Fitting a minibinder to a sugar-phosphate isomerase

A protein surface that mixes acidic, basic and nonpolar side chains poses a chemical problem: a binder must cover the greasy parts without stripping water from charges that it leaves unpaired. Such a site lies on the RpiB/LacA/LacB family sugar-phosphate isomerase of Anaerococcus, approached here with a helical minibinder of 84 residues. All structures and binding effects are predictions from computed interfaces, not measurements.

The target sequence, possibly one domain of the protein, is: MKVFLASDMDGKGLKDALVEEVKRLGYDYEDLTQEGFDLVDSSNAVCKKLLEVDGMLTSGSDDQSVGVVIDKYGAGSYMACSKHKGMIAAEVSEERSALMTKRHNGARILVMGSAIVGEELAKSCLRSFLSHGYDGGRHQIRIDMLNKML

The starting binder is: GAQERAARRLLADPLPVDLSLPTLVSLLMFLFEAYREARDYAKLREVREDLEAIIRDYEGDPEYAHSVRAARFVLGQVNEVLAQ

Modelled complex:
């Protein structure tokens, strides 16, 4: 499993902290961020790279590469990633951060907002996401439904 | 600026998925900041209408109390900008 990360300018600080966490955990990774990226650029860069290395995305493989996309609020990157057919993103929100991580089984991309999630919570969500993969949730009842809806 | 460019690119096509209410409010916060930066008051009035609809439709529902509170906060900022 390889971890691809990107952010816009507002997400850069949190993205950098998450790159350090991925490195500390010993995962292969690549930071795709380039100067001048907006949240559509960062989302597209990650989604395109995932499609390039693993092909069409399906649920159920722990060996598939994953993505992390950071902007200020998370919602924009969630939407931008969701425009890619077959791409399932998990968004962390302030009210449901731990629950949404567990309820988005089969997600290939973790999306967080730097103004929404503090660094330590973001690292905790990242560790949970990386350790659980697509099938890491406790109840995997809805994976087939989510893929069919996209 | 960069936020306005992102907002226009993001909204150029219909989104194929429904948004949860917390995600929708976060999107409206992003759009507010983008359109404020661009001084796009027509778009700011659209954001205001969406926030007002959320508050009207969900106030009094305890499941969405946090989202409504966030929407009221954003609406206050939008109104302050539009009053200038």
């Amino acid at each position: 499993m390889k971890v691809f990360l990107a952010s816009d300018m507002d997400g850069k600080g949190l993205k950098d902290a998450l790159v350090e966490e991925v490195k500390r955990l010993g995962y292969d990774y690549e930071d795709l961020t380039q100067e001048g990226f907006d949240l559509v650029d960062s989302s597209n860069a990650v989604c395109k790279k995932l499609l390039e290395v693993d092909g069409m995305l399906t649920s159920g493989s722990d060996d598939q590469s994953v993505g992390v996309v950071i902007d200020k609020y998370g919602a924009g990157s969630y939407m931008a990633c969701s425009k890619h057919k077959g791409m399932i993103a998990a968004e962390v929100s302030e009210e449901r951060s731990a629950l949404m991580t567990k309820r988005h089984n089969g997600a290939r991309i973790l999306v967080m907002g730097s103004a929404i999630v503090g660094e330590e919570l973001a690292k905790s969500c990242l560790r949970s996401f990386l350790s659980h993969g697509y099938d890491g949730g406790r109840h995997q009842i809805r994976i087939d439904m989510l893929n069919k809806m996209l | 600026g960069a936020q306005e460019r992102a907002a226009r690119r993001l909204l150029a096509d219909p989104l194929p998925v429904d948004l949860s209410l917390p995600t929708l409010v976060s999107l409206l916060m992003f759009l507010f900041e983008a359109y404020r930066e661009a001084r796009d008051y027509a778009k700011l009035r659209e954001v205001r209408e969406d926030l007002e609809a959320i508050i009207r439709d969900y106030e009094g529902d305890p499941e969405y109390a946090h989202s409504v509170r966030a929407a009221r906060f954003v609406l206050g900022q939008v109104n302050e900008v539009l009053a200038q």

At the outset, the binder's first helix sets Arg5 and Arg9 against target Asp38 and Asp41. Binder Leu10, the loop residues Leu15 and Leu19, and Leu27 in the second helix gather around target Met79. The second helix also reaches target Leu39, Lys72, Tyr73 and Glu91. Every replacement is made in the binder, and each trial is compared with the working design, the best obtained so far.

The first trial changes alanine 6 to tyrosine, proline 22 to alanine and glutamate 63 to glutamine. What these replacements do, in the prediction, is greatly reduce binding. Ala6 rests against target Asp38, whereas Pro22 only grazes the target and Glu63 has no lasting contact. The variant has no reliable bound position. Crowding by the tyrosine ring is plausible, but the three effects cannot be separated.

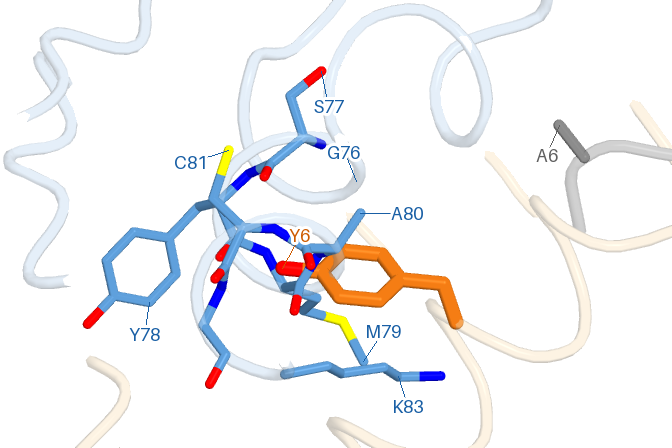
Alanine 6 to tyrosine, overlaid on the earlier pose near target residues Gly76 to Lys83, with the old side chain gray, the new one orange and the target blue. Each close-up shows one of several predicted models, with close polar atoms joined by dashes; some don't hold up in repeat predictions, and the text doesn't count them.

The second trial changes arginine 9 to tyrosine, leucine 15 to phenylalanine and threonine 23 to histidine. Our model estimates that binding is greatly diminished. Arg9 forms salt bridges with target Asp38 and Asp41, Leu15 lies on target Met79, and Thr23 hydrogen bonds to target Glu91. With rings at all three positions, no convincing complex emerges. Lost charge pairing and added bulk could both contribute.

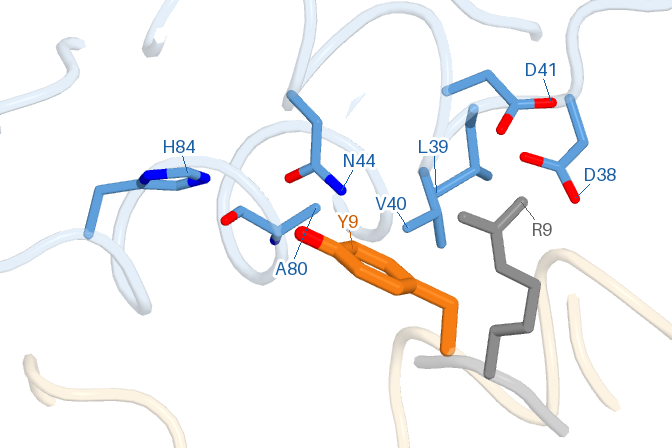
Arginine 9 to tyrosine, overlaid on the earlier pose near target Asp38, Val40 and Asp41.

The third trial changes serine 26 to alanine. Against the target, this variant is predicted to perform on par with the working design. Both side chains merely brush target Tyr73 and Ala75, so the hydroxyl appears to add little. Serine stays.

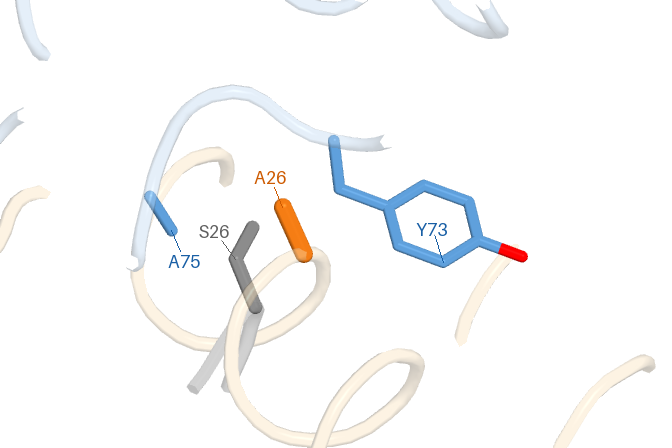
Serine 26 to alanine, with target Tyr73 and Ala75.

The fourth trial changes alanine 6 to lysine. If this replacement is made, predicted binding is far poorer. A positive charge beside target Asp38 might seem attractive, yet the alanine's close contact gives way to a binder that cannot be placed with confidence. Taken with the tyrosine variant, this suggests that position 6 has little room, whatever the charge.

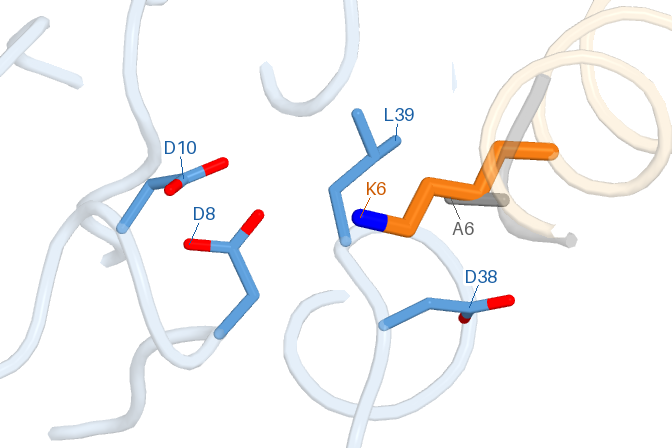
Alanine 6 to lysine, with target Asp8, Asp10, Asp38 and Leu39.

The fifth trial changes glutamine 3 to lysine, valine 17 to tyrosine and alanine 70 to arginine. Together they boost predicted binding. Where Gln3 hardly reaches target Asp10, Lys3 forms a salt bridge, although it also approaches the like charge of target Lys72. Val17 simply rests on target Ser82, while Tyr17 hydrogen bonds to it and to target Tyr78. Arg70, in the fourth helix, pairs with target Glu94, which the alanine does not contact. Any of these polar links may help, and all three replacements enter the working design.

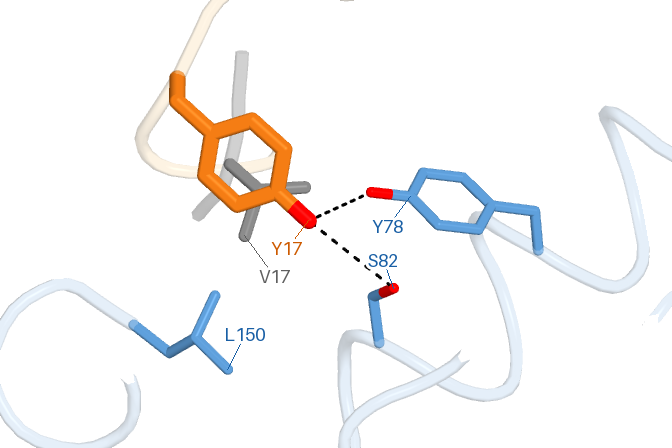
Valine 17 to tyrosine, with target Tyr78, Ser82 and Leu150.

The sixth trial changes serine 26 to alanine in this new background. Our model estimates that binding is essentially unchanged. Ser26 now sits against target Tyr73, and alanine touches it only lightly, but the difference seems unimportant. Serine is again retained.

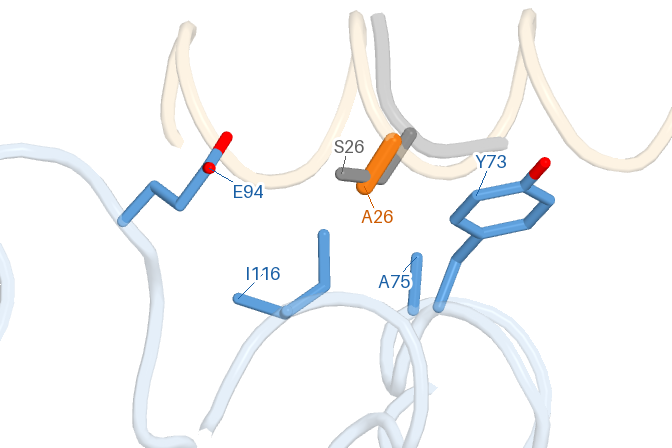
Serine 26 to alanine, with target Tyr73, Ala75, Glu94 and Ile116.

The seventh trial changes leucine 11 to glutamate. This variant is predicted to perform better than the working design. Leu11 skims target Met79 and Lys83, and Glu11 makes no persistent contact, so its own contacts do not explain the gain. Nearby, binder Arg5 gains a hydrogen bond to the backbone of target Gly36, and binder Leu10 meets target Val40, perhaps because the first helix settles differently. Glu11 is carried forward.

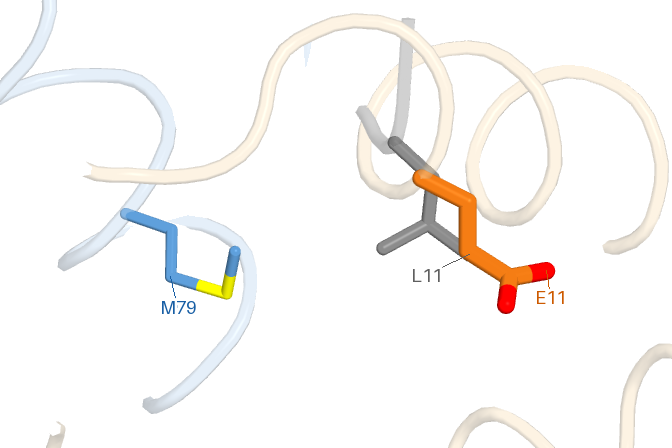
Leucine 11 to glutamate, with target Met79.

The eighth trial changes aspartate 13 to glutamate, leucine 19 to tyrosine and methionine 29 to serine. With these replacements, binding is expected to be far poorer. The loop residue Asp13 holds target Lys83 through a salt bridge and a backbone hydrogen bond; the longer Glu13 scarcely touches it. Tyr19 keeps the leucine's contacts with target Tyr78 and Met79, and Ser29 still meets target Tyr73, but binder Leu15 loses target Ser82. A disturbed loop is a reasonable explanation, though no single cause is isolated.

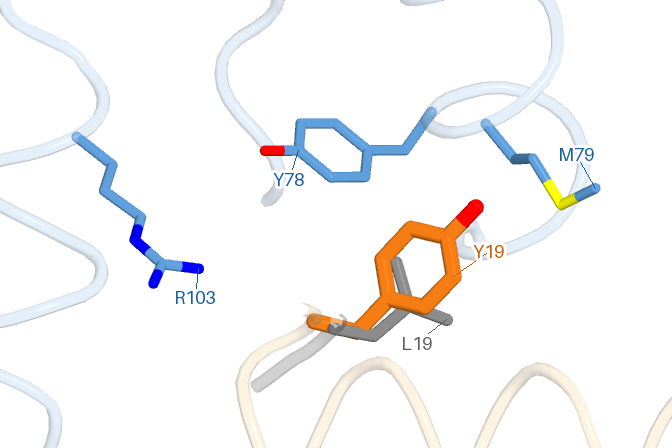
Leucine 19 to tyrosine, with target Tyr78, Met79 and Arg103.

The ninth trial changes arginine 70 to glutamate. What this charge reversal does is reduce predicted binding. The salt bridge to target Glu94 disappears, and Glu70 finds no partner. Binder His66 also loses contact with Glu94, and binder Thr23 and Glu33 lose some packing. An acid is probably unwelcome opposite this target carboxylate.

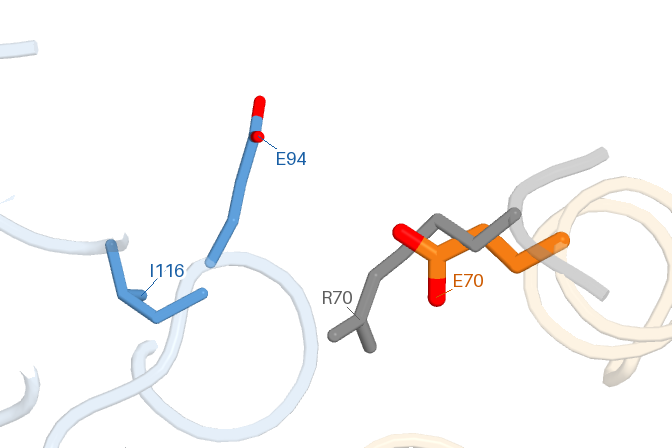
Arginine 70 to glutamate, with target Glu94 and Ile116.

The tenth trial changes arginine 5 to histidine, tyrosine 17 to asparagine and leucine 19 to tyrosine. Our model estimates that binding is diminished. Arg5 engages target Gly36, Asp38 and Asp41, whereas the shorter, mostly neutral histidine just grazes Asp38. Asn17 gives up the tyrosine's light contact with the target, and Tyr19 retains target Met79 but loses target Tyr78. The missing salt bridges offer one explanation, the altered loop another.

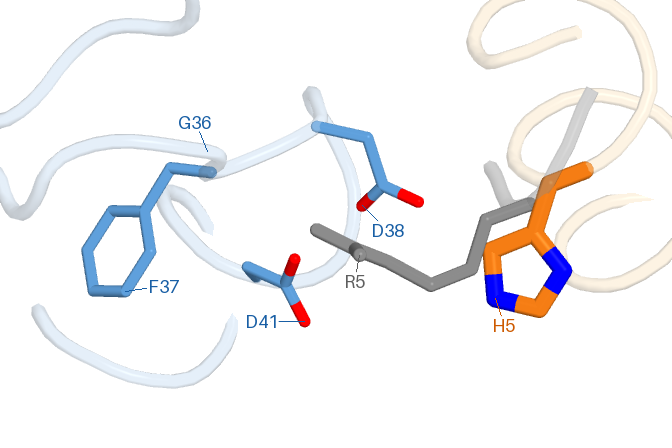
Arginine 5 to histidine, with target Gly36, Phe37, Asp38 and Asp41.

The eleventh trial changes phenylalanine 30 to proline. The variant is predicted to perform far worse than the working design. Phe30 covers target Leu39, and with proline no dependable binding pose is found. Proline removes the large nonpolar surface and lacks the backbone NH that a helix needs, so the damage may involve both the contact and the second helix itself.

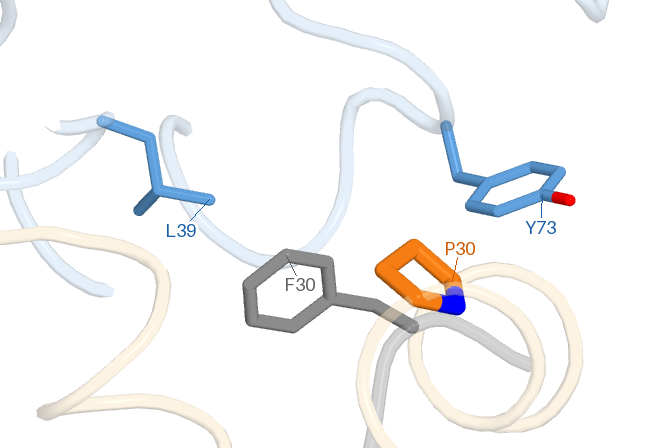
Phenylalanine 30 to proline, overlaid on the earlier pose near target Leu39 and Tyr73.

The twelfth trial changes methionine 29 to glutamine. If this replacement is made, the model expects better binding. Methionine only lies against target Tyr73. Glutamine, of similar length, keeps that contact and adds a hydrogen bond, while binder Ser26 also closes on Tyr73. The amide seems well suited to a tyrosine, which offers both a ring and a polar group. Gln29 joins the working design.

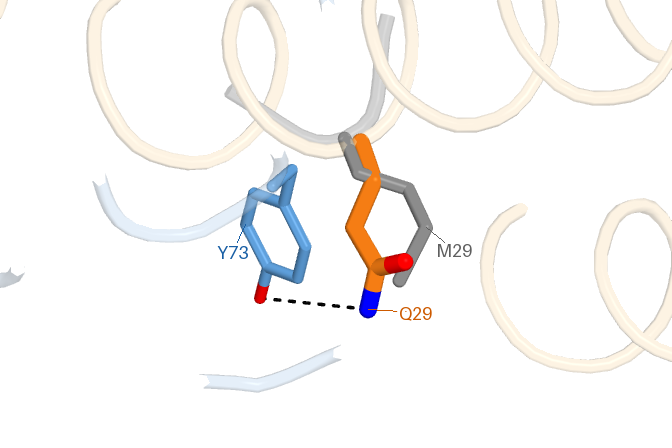
Methionine 29 to glutamine, with target Tyr73.

The thirteenth trial changes aspartate 18 to asparagine. Removing this charge reduces predicted binding. Neither residue has a steady contact with the target, so the cause is unclear. The neighboring binder Tyr17 loses its hydrogen bond to target Tyr78, and binder Leu15 leaves target Lys83, hinting at an indirect effect on the loop.

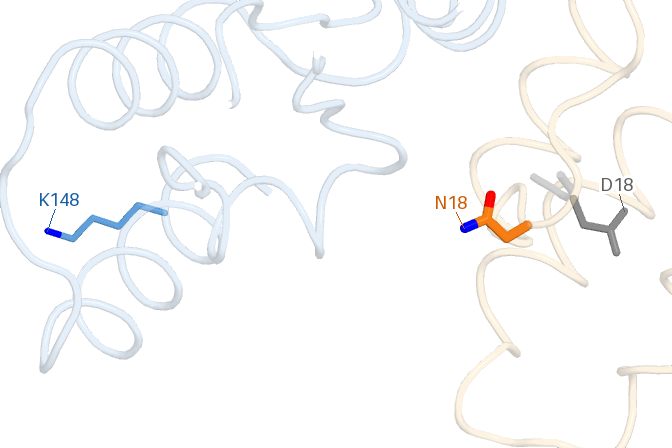
Aspartate 18 to asparagine, with target Lys148.

The fourteenth trial changes glutamate 33 to threonine. Our model estimates that this diminishes binding. Glu33 forms a salt bridge with target Lys72 and a hydrogen bond with target Tyr73; the short, neutral threonine makes neither. Binder Asp13 also loses its salt bridge to target Lys83. New contacts from binder Leu10 and Tyr17 apparently do not compensate.

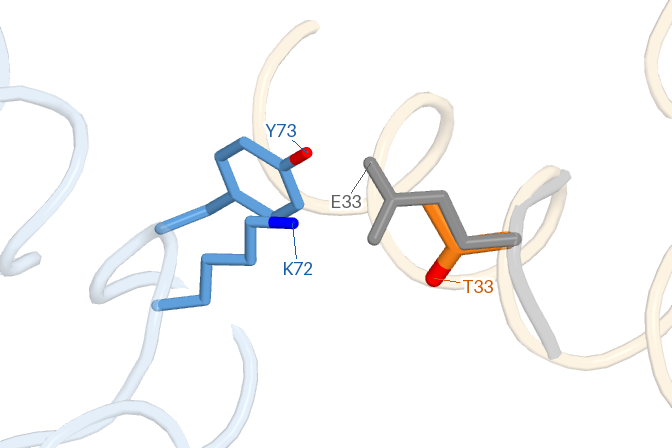
Glutamate 33 to threonine, with target Lys72 and Tyr73.

The fifteenth trial changes leucine 10 to isoleucine, serine 20 to proline and glutamine 29 to threonine. This variant is predicted to perform worse than the working design. Ile10 keeps the leucine's contacts with target Leu39, Val40 and Gly76 and adds Met79 and Ala80, while position 20 stays clear of the target. However, Thr29 lacks the hydrogen bond to target Tyr73, and binder Tyr17 loses its bond to target Tyr78. Broader packing alone does not guarantee improvement.

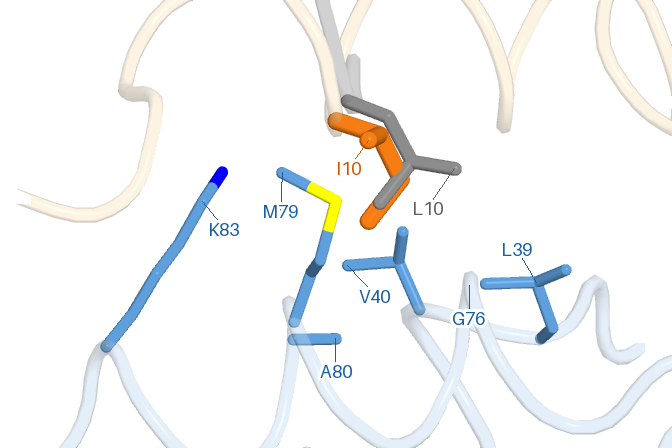
Leucine 10 to isoleucine, with target Leu39, Val40, Gly76, Met79, Ala80 and Lys83.

The sixteenth trial changes arginine 9 to histidine, leucine 10 to methionine and tyrosine 17 to phenylalanine. With these replacements, binding is expected to be far poorer. His9 contacts target Lys83 but forfeits the salt bridges to target Asp38 and Asp41. Met10 trades target Val40 for Met79, and Phe17 touches target Tyr78 without the tyrosine's hydrogen bond. The binder shifts, and its Arg5, Ala6 and Asp13 lose interactions too. The lost polar links may normally hold it in register, but the blame cannot be divided.

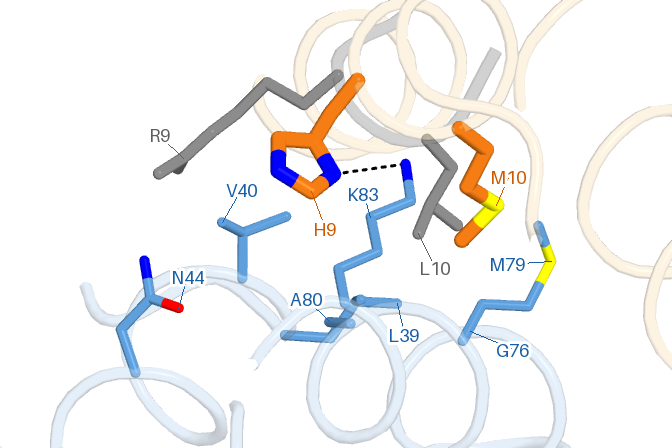
Leucine 10 to methionine and arginine 9 to histidine, with target residues including Leu39, Val40, Met79 and Lys83.

The best design overall is that of the twelfth trial, carrying Lys3, Glu11, Tyr17, Gln29 and Arg70. It is predicted to bind far better than the starting design, with a confidently modelled interface.

Its sequence is: GAKERAARRLEADPLPYDLSLPTLVSLLQFLFEAYREARDYAKLREVREDLEAIIRDYEGDPEYAHSVRRARFVLGQVNEVLAQ

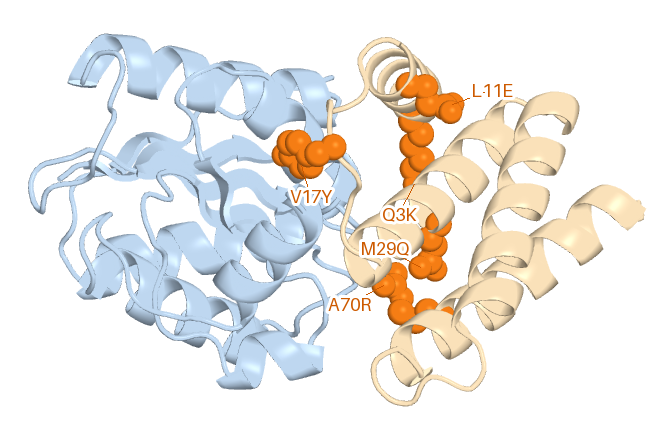
The final complex, with the target pale blue, the binder pale orange and the side chains that differ from the start as orange spheres.

For this target, the predictions favor nonpolar packing supported by well-matched polar groups. Binder Leu10, Leu15, Leu19, Leu27 and Phe30 cover the surface formed by target Leu39, Val40, Tyr78 and Met79. Arginines at binder positions 5 and 9 face target Asp38 and Asp41, and Lys3 faces target Asp10. Binder Asp13 and Glu33 answer target Lys83 and Lys72, while Tyr17, Thr23 and Gln29 hydrogen bond to target Tyr78, Glu91 and Tyr73, respectively. Several of these preferences rest on contacts or combined replacements alone.

Single replacements favor glutamate over leucine at binder position 11, aspartate over asparagine at 18, and arginine over glutamate at 70, although in the final model binder His66 and Ser67, rather than Arg70, contact target Glu94. Position 26 accepts serine or alanine. The predictions argue against a large side chain at position 6, proline at 30, and a short, neutral residue in place of Glu33.